A nanobody against a clostridial acyl carrier protein

The starting design is a nanobody that sits against an acyl carrier protein from Clostridia, using all three of its CDR loops and a little framework. The structures and binding outcomes here are all computed, with designs compared by a model's score for the interface, and none is measured.

Target sequence: MMFEKIVDKLSEYLKVDKSAITMDTNIRTDLGADSLTVVELLFALEQEYGITIPDDVVESLETVGSLVEYLEKVVK

Starting nanobody sequence: QVQLVESGGGLVRTGGSLRLSCAASGSSFIFSDWKWYRQAPGLQREWIATIDLNGDTTYASSVEGRFTGSRENEETVYLYLNNLEPEDTAVYYCEVTKVRYGESYWGQGTQVTVSS

Folding the sequences together gives this model.
Amino acid sequence: MMFEKIVDKLSEYLKVDKSAITMDTNIRTDLGADSLTVVELLFALEQEYGITIPDDVVESLETVGSLVEYLEKVVK
Amino acid sequence: QVQLVESGGGLVRTGGSLRLSCAASGSSFIFSDWKWYRQAPGLQREWIATIDLNGDTTYASSVEGRFTGSRENEETVYLYLNNLEPEDTAVYYCEVTKVRYGESYWGQGTQVTVSS
Repeated sequence: MMFEKIVDKLSEYLKVDKSAITMDTNIRTDLGADSLTVVELLFALEQEYGITIPDDVVESLETVGSLVEYLEKVVK
Repeated sequence: QVQLVESGGGLVRTGGSLRLSCAASGSSFIFSDWKWYRQAPGLQREWIATIDLNGDTTYASSVEGRFTGSRENEETVYLYLNNLEPEDTAVYYCEVTKVRYGESYWGQGTQVTVSS
């Protein structure tokens, strides 16, 4: 559920095929995101779920899976 | 605390090569852009290379084709200096910028001296 929502968002912002994304996908290296796109994605996630993602958390989110797990903890 | 340390500078002859390193510690830099600058005596600091968070590189025209930047891992980048000329003599600095809020960190520099 959260994984599918995150995959949809990633595909939208990074113009990648949803089928290429797994829980182990590295956000930085596997998806070709530039700096602006990463910032826009983070902002979009914060706005959609009404949250603020601390910078220390952002710096620990290497994979799609880690992002999914974090959002599952903080989003109702 | 964050520390950036450049290394690999030295004295080389015209046409020589060096590899500079920039190593960061004290924080995570997974989502960060890295830049290389240089400053020759009496001149303003000059941007020479950017290594984006995904590993893509861009260069100033003065060094393109001769210098190559690369990201070794989340904490270390390199700058390969080839076909060095006396005009490349400068202190070389790296900067890392966390992409989210634009926090930047600088090293103290490493000296490159190119003799004729």

Residues are numbered sequentially along each chain, without an antibody numbering scheme. In CDR1, S28 and I30 hydrogen bond to the target's E59, while F31 rests on target I27, R28, V58 and L61. The binder's D33 and D52 both hydrogen bond to target S35, with L53 and N54 of CDR2 close by. From CDR3, R100 reaches target E46 and Y101 lies on target D55. Framework residue E74 forms a salt bridge with target R28. Every change is made in the nanobody, on the best design so far, called the working design.

The first design carries R100L and is inferior by the score. The arginine packs against target L42 and V58, forms a salt bridge with E46 and hydrogen bonds to the backbone of I53. Leucine is greasy enough for the packing but cannot make either polar link, which may be why the model finds no reliable pose.

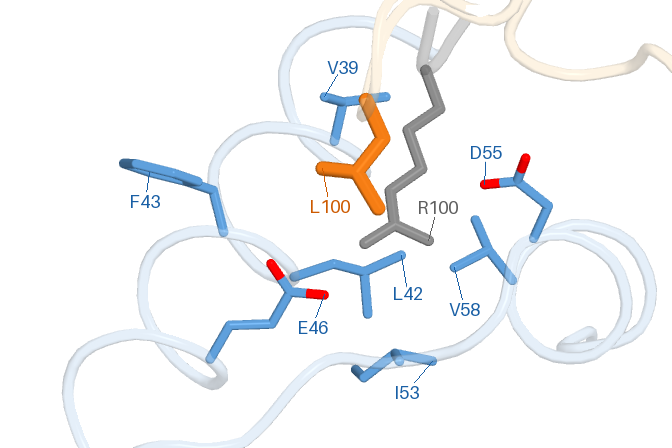
R100L among target V39, L42, F43, E46, I53, D55 and V58, with the old side chain gray, the new one orange and the target's residues blue. Throughout, dashed lines are the polar contacts of just the one model drawn; the text goes by what most predictions agree on, which may be fewer bonds.

K98T, in CDR3, is predicted to destabilize the complex. The lysine only grazes target E59, yet with threonine the binder's placement becomes uncertain. So faint a contact does not explain the result.

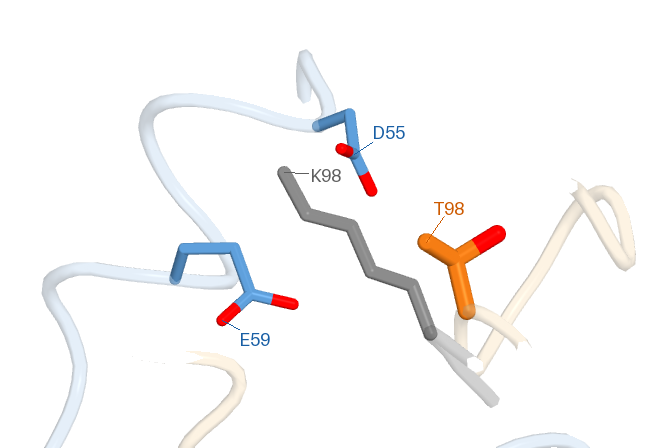
K98T near target D55 and E59, with the variant laid onto the earlier pose.

Combining I30D, D52N and N54Q gives a design that is inferior by the score. In the working design, I30 lies against target E62, D52 bonds to target S35, and N54 bonds to the backbone of target G32 and A33. An aspartate at 30 could be repelled by the nearby glutamates, but with three changes and no dependable pose, the cause stays open.

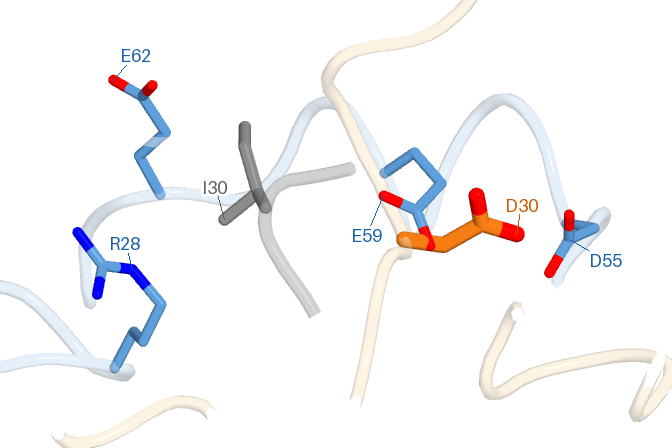
I30D overlaid on the earlier pose, beside target R28, D55, E59 and E62.

With K98A, the complex is predicted to be less stable. Again the light touch on target E59 gives way to an unresolved pose. Alanine and threonine both remove a positive charge, so the lysine may help through longer-range attraction to this acidic surface, or by supporting its own loop.

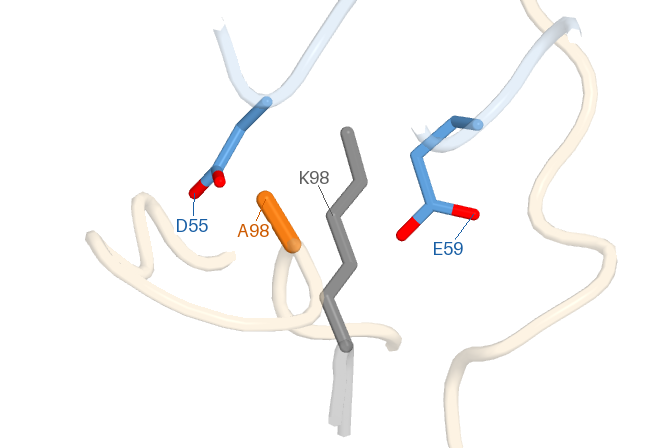
K98A with target D55 and E59.

The next design joins S28Y, N54H and V99W, and the score rates it inferior. The original serine bonds to the backbone of target E59, the asparagine to that of G32 and A33, and the valine sits on target S35. All three are replaced by larger rings, so crowding is plausible, though the model offers no trustworthy pose to show it.

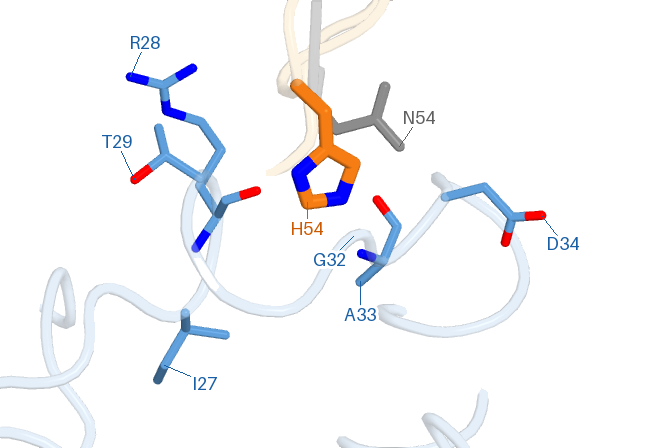
N54H laid onto the earlier pose, near target I27, R28, T29, G32, A33 and D34.

D52P, N54S and R100I together are predicted to destabilize the complex. Proline cannot reproduce the aspartate's bond to target S35, serine has less reach than asparagine, and isoleucine cannot pair with target E46. Any of these could account for the poorly defined pose.

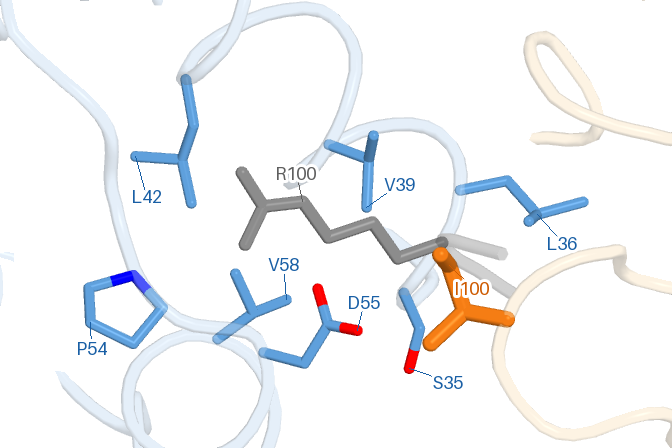
R100I with target S35, L36, V39, L42, P54, D55 and V58.

R100F alone is inferior by the score. Phenylalanine offers a broad surface to target L42 and V58, but nothing for E46 or the I53 backbone, and no clear pose emerges. Hydrophobic bulk seems a poor substitute for the arginine's charged tip.

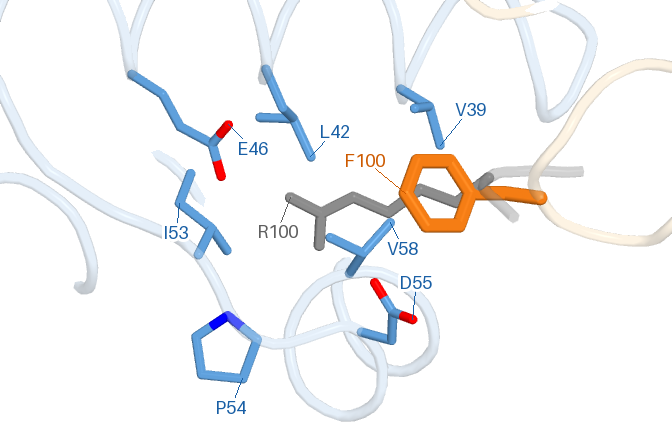
R100F among target V39, L42, E46, I53, P54, D55 and V58.

D52S is predicted to stabilize the complex, and it joins the working design. The hydrogen bond to target S35 disappears, and the serine finds no lasting contact. The binder's N54 also lets go of the target's G32 and A33 backbone. In exchange, binder I30 packs on target R28 and E59, and the backbone of binder F31 bonds to E59. The gain may therefore come from a better seating of CDR1.

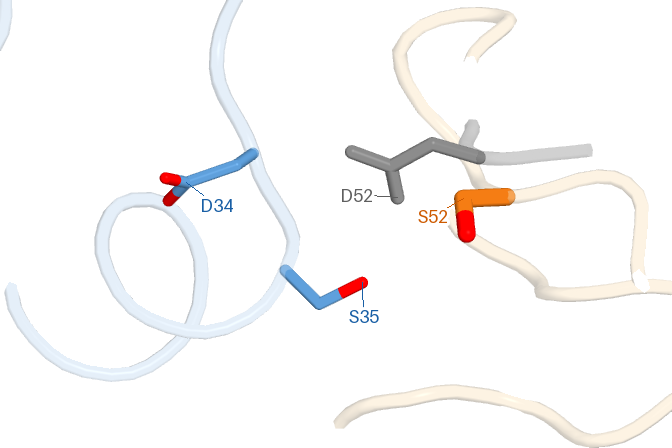
D52S beside target D34 and S35.

Adding D33E makes the design far superior by the score, and this change is kept too. The glutamate, one carbon longer, gives up the aspartate's bond to target S35 and holds no steady contact of its own. Instead, the whole pose shifts. Binder S28 now packs on target D55 and D56 and hydrogen bonds to E59, while binder I30 loses its backbone bond to E59 and its contact with target S60. In this pose, binder R100 pairs with both E46 and D55 of the target. The benefit appears indirect, perhaps because the aspartate favored a less suitable placement.

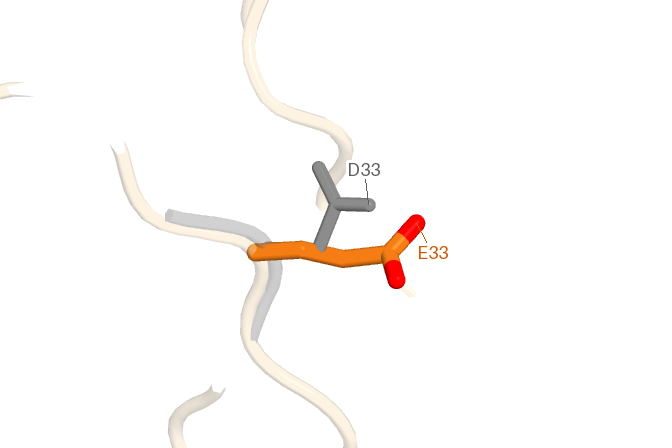
D33E with the old binder laid onto the new pose, and no target residue close enough to be drawn.

Y101F leaves the score essentially level, so the working design retains tyrosine. The tyrosine packs on target D55 and hydrogen bonds to its backbone. Phenylalanine loses that bond, keeps the packing and also touches target T52. The hydroxyl seems to add little.

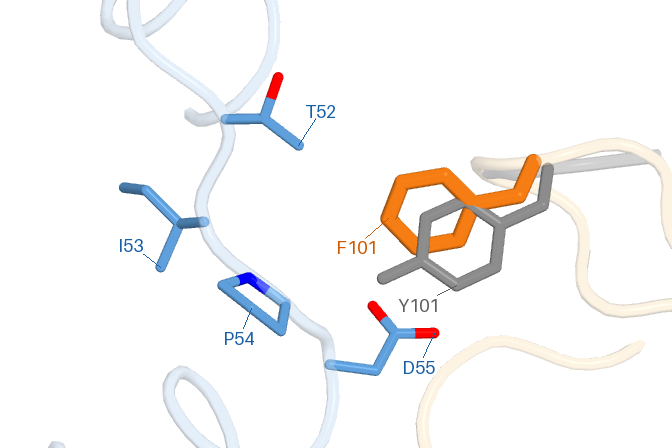
Y101F with target T52, I53, P54 and D55.

A design with S28Y, R100G and Y101H is predicted to destabilize the complex greatly, and it cannot be placed with confidence. Glycine removes the arginine's two salt bridges and its packing on target V39 and L42. The other changes alter residues that lie against target D55, so the loss cannot be assigned to one position.

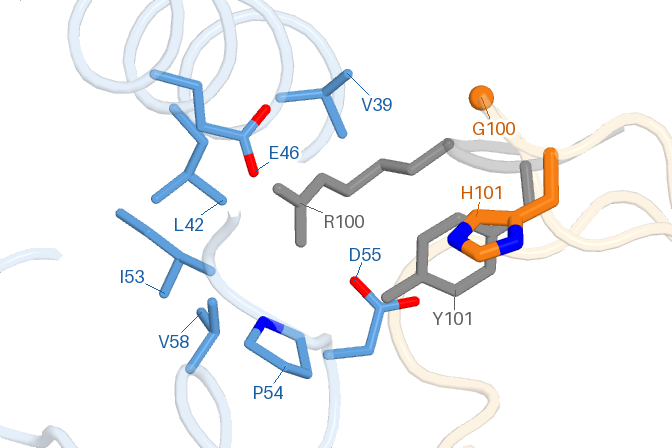
R100G and Y101H overlaid on the earlier pose, with target V39, L42, E46, I53, P54, D55 and V58.

R100A on its own is far inferior by the score. A methyl group can neither span target V39 and L42 nor bond to E46, D55 and the I53 backbone, and the pose becomes unreliable. Removing this one side chain is enough for a large predicted loss, suggesting that it anchors the interface.

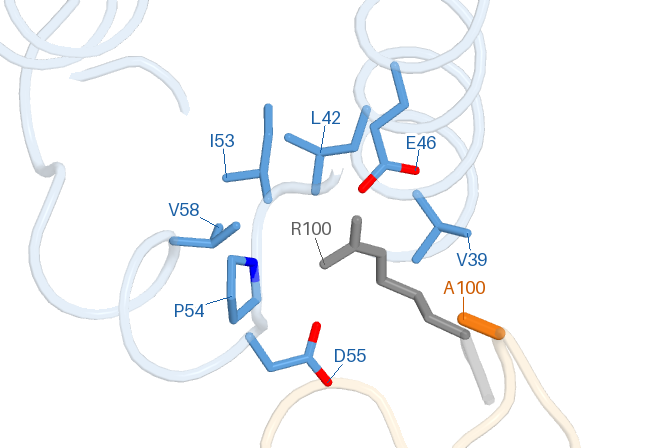
R100A laid onto the earlier pose, among target V39, L42, E46, I53, P54, D55 and V58.

Together, S28T, I30D and L53D are predicted to make the complex much less stable. In the working design, S28 bonds to target E59, I30 packs on target R28, D55 and E59, and L53 covers target S35 and L36. Two greasy side chains become acids facing an already acidic protein. That is a likely reason no convincing pose is found, although the changes are not separated.

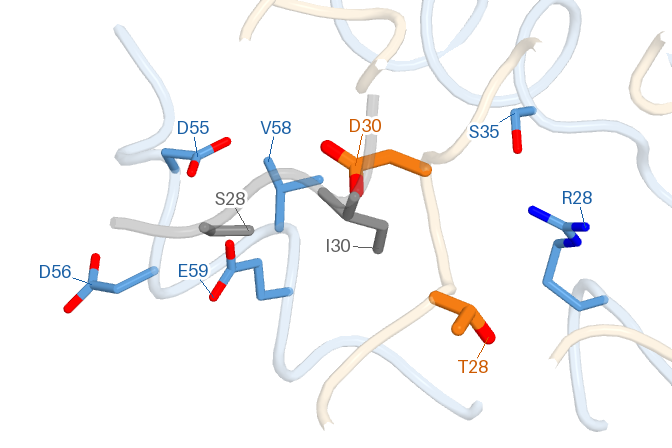
I30D and S28T with target R28, S35, D55, D56, V58 and E59.

N54I is about equal by the score and is not carried forward. The asparagine packs on target D34 and bonds to the backbone of S35 and L36, whereas isoleucine simply packs on L36. The hydrophobic contact may roughly repay the lost hydrogen bonds.

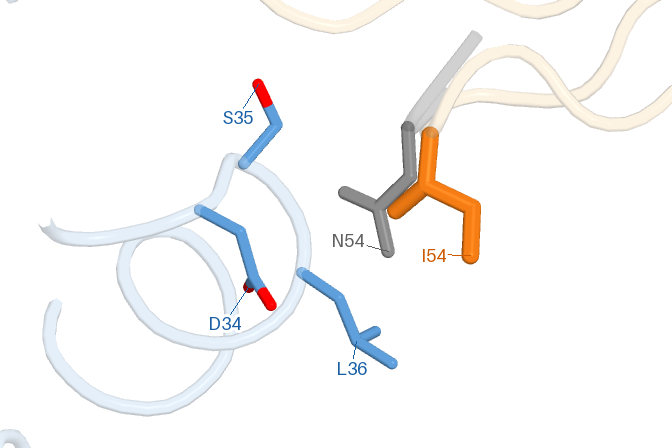
N54I beside target D34, S35 and L36.

R100L, now made in the current working design, is far inferior by the score. As before, no firm pose results. Leucine might suit target V39 and L42, but it cannot replace the salt bridges to E46 and D55 or the bond to the I53 backbone. This again suggests that the site needs charge as well as reach.

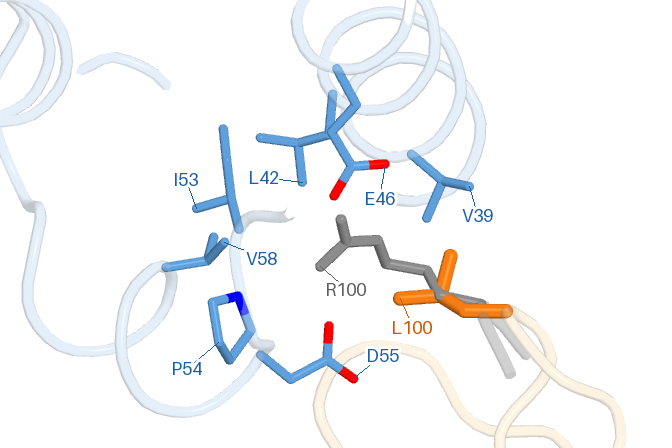
R100L overlaid on the earlier pose, with target V39, L42, E46, I53, P54, D55 and V58.

S52D, L53I and Y101T in combination are predicted to stabilize the complex, and all three enter the working design. The restored aspartate at 52 makes no regular contact, so the earlier advantage of serine may have belonged to the earlier pose. Isoleucine covers target S35 and L36 just as leucine does. Threonine gives up the tyrosine's contacts with target D55, while binder N54 gains a hydrogen bond to target D34. That bond may help, but no single change can take the credit.

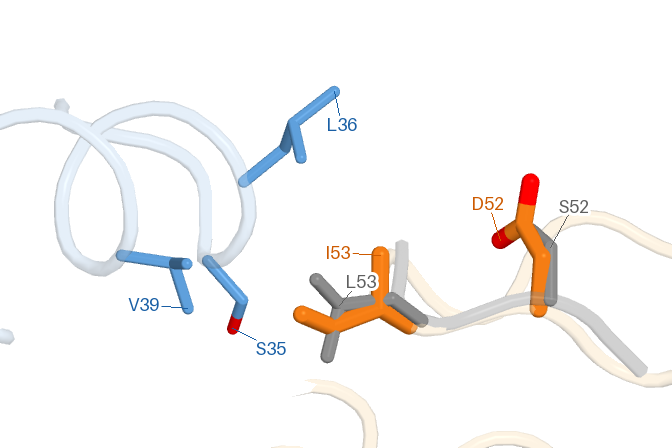
L53I and S52D with target S35, L36 and V39.

F31H is inferior by the score and is set aside. The phenylalanine fills a largely hydrophobic patch formed by target S35, V38, V39, L42 and V58. Histidine hydrogen bonds to target R28 and D55 and packs only on V39 and D55, while binder E74 loses its salt bridge to R28. The new polar bonds apparently do not make up for these losses.

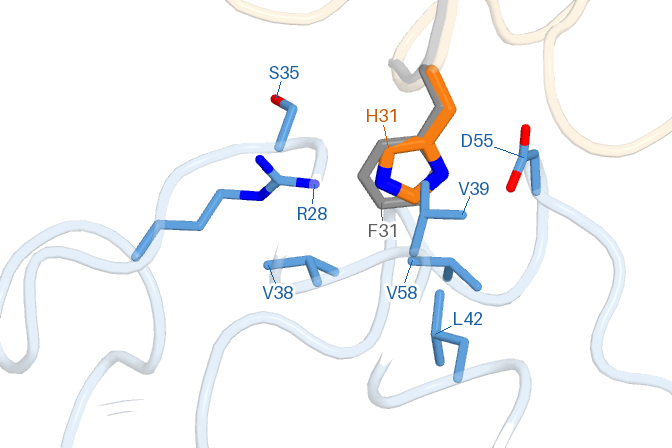
F31H among target R28, S35, V38, V39, L42, D55 and V58.

The best design overall carries D33E, L53I and Y101T, with position 52 back at its original aspartate. It is far superior to the start by the score, and its interface is modelled with confidence.

Final nanobody sequence: QVQLVESGGGLVRTGGSLRLSCAASGSSFIFSEWKWYRQAPGLQREWIATIDINGDTTYASSVEGRFTGSRENEETVYLYLNNLEPEDTAVYYCEVTKVRTGESYWGQGTQVTVSS

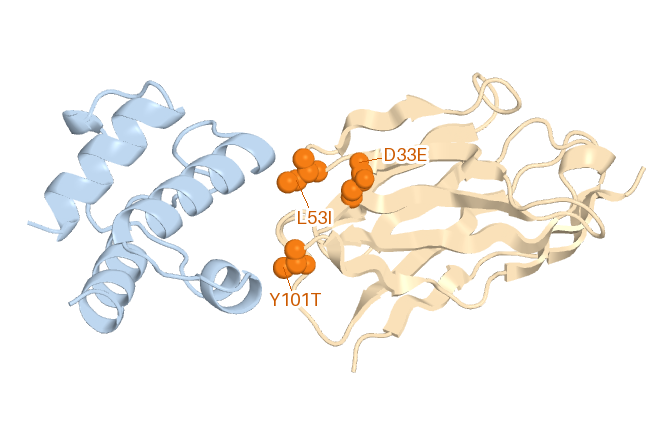
The whole final complex, with the target pale blue, the binder pale orange and the side chains that differ from the start as orange spheres.

For this target, the predictions favor a binder that covers the hydrophobic patch around V39, L42 and V58 and complements the charges at its rim. Binder position 100 wants arginine, which lies along the patch and reaches target E46, D55 and the I53 backbone. Position 31 prefers phenylalanine to a more polar ring. Greasy side chains serve at 30 and 53, and serine at 28 supplies a bond to target E59, though these positions are changed only in combinations. Binder E74 pairs with target R28, lysine is preferred at 98, and glutamate at 33 favors the higher-scoring pose without a steady contact.

Positions 54 and 101 are more tolerant, and the choice at 52 seems to depend on context. The predictions argue against small or purely hydrophobic residues at 100, against threonine or alanine at 98 and, more tentatively, against acids at 30 and 53 or several bulky rings added at once.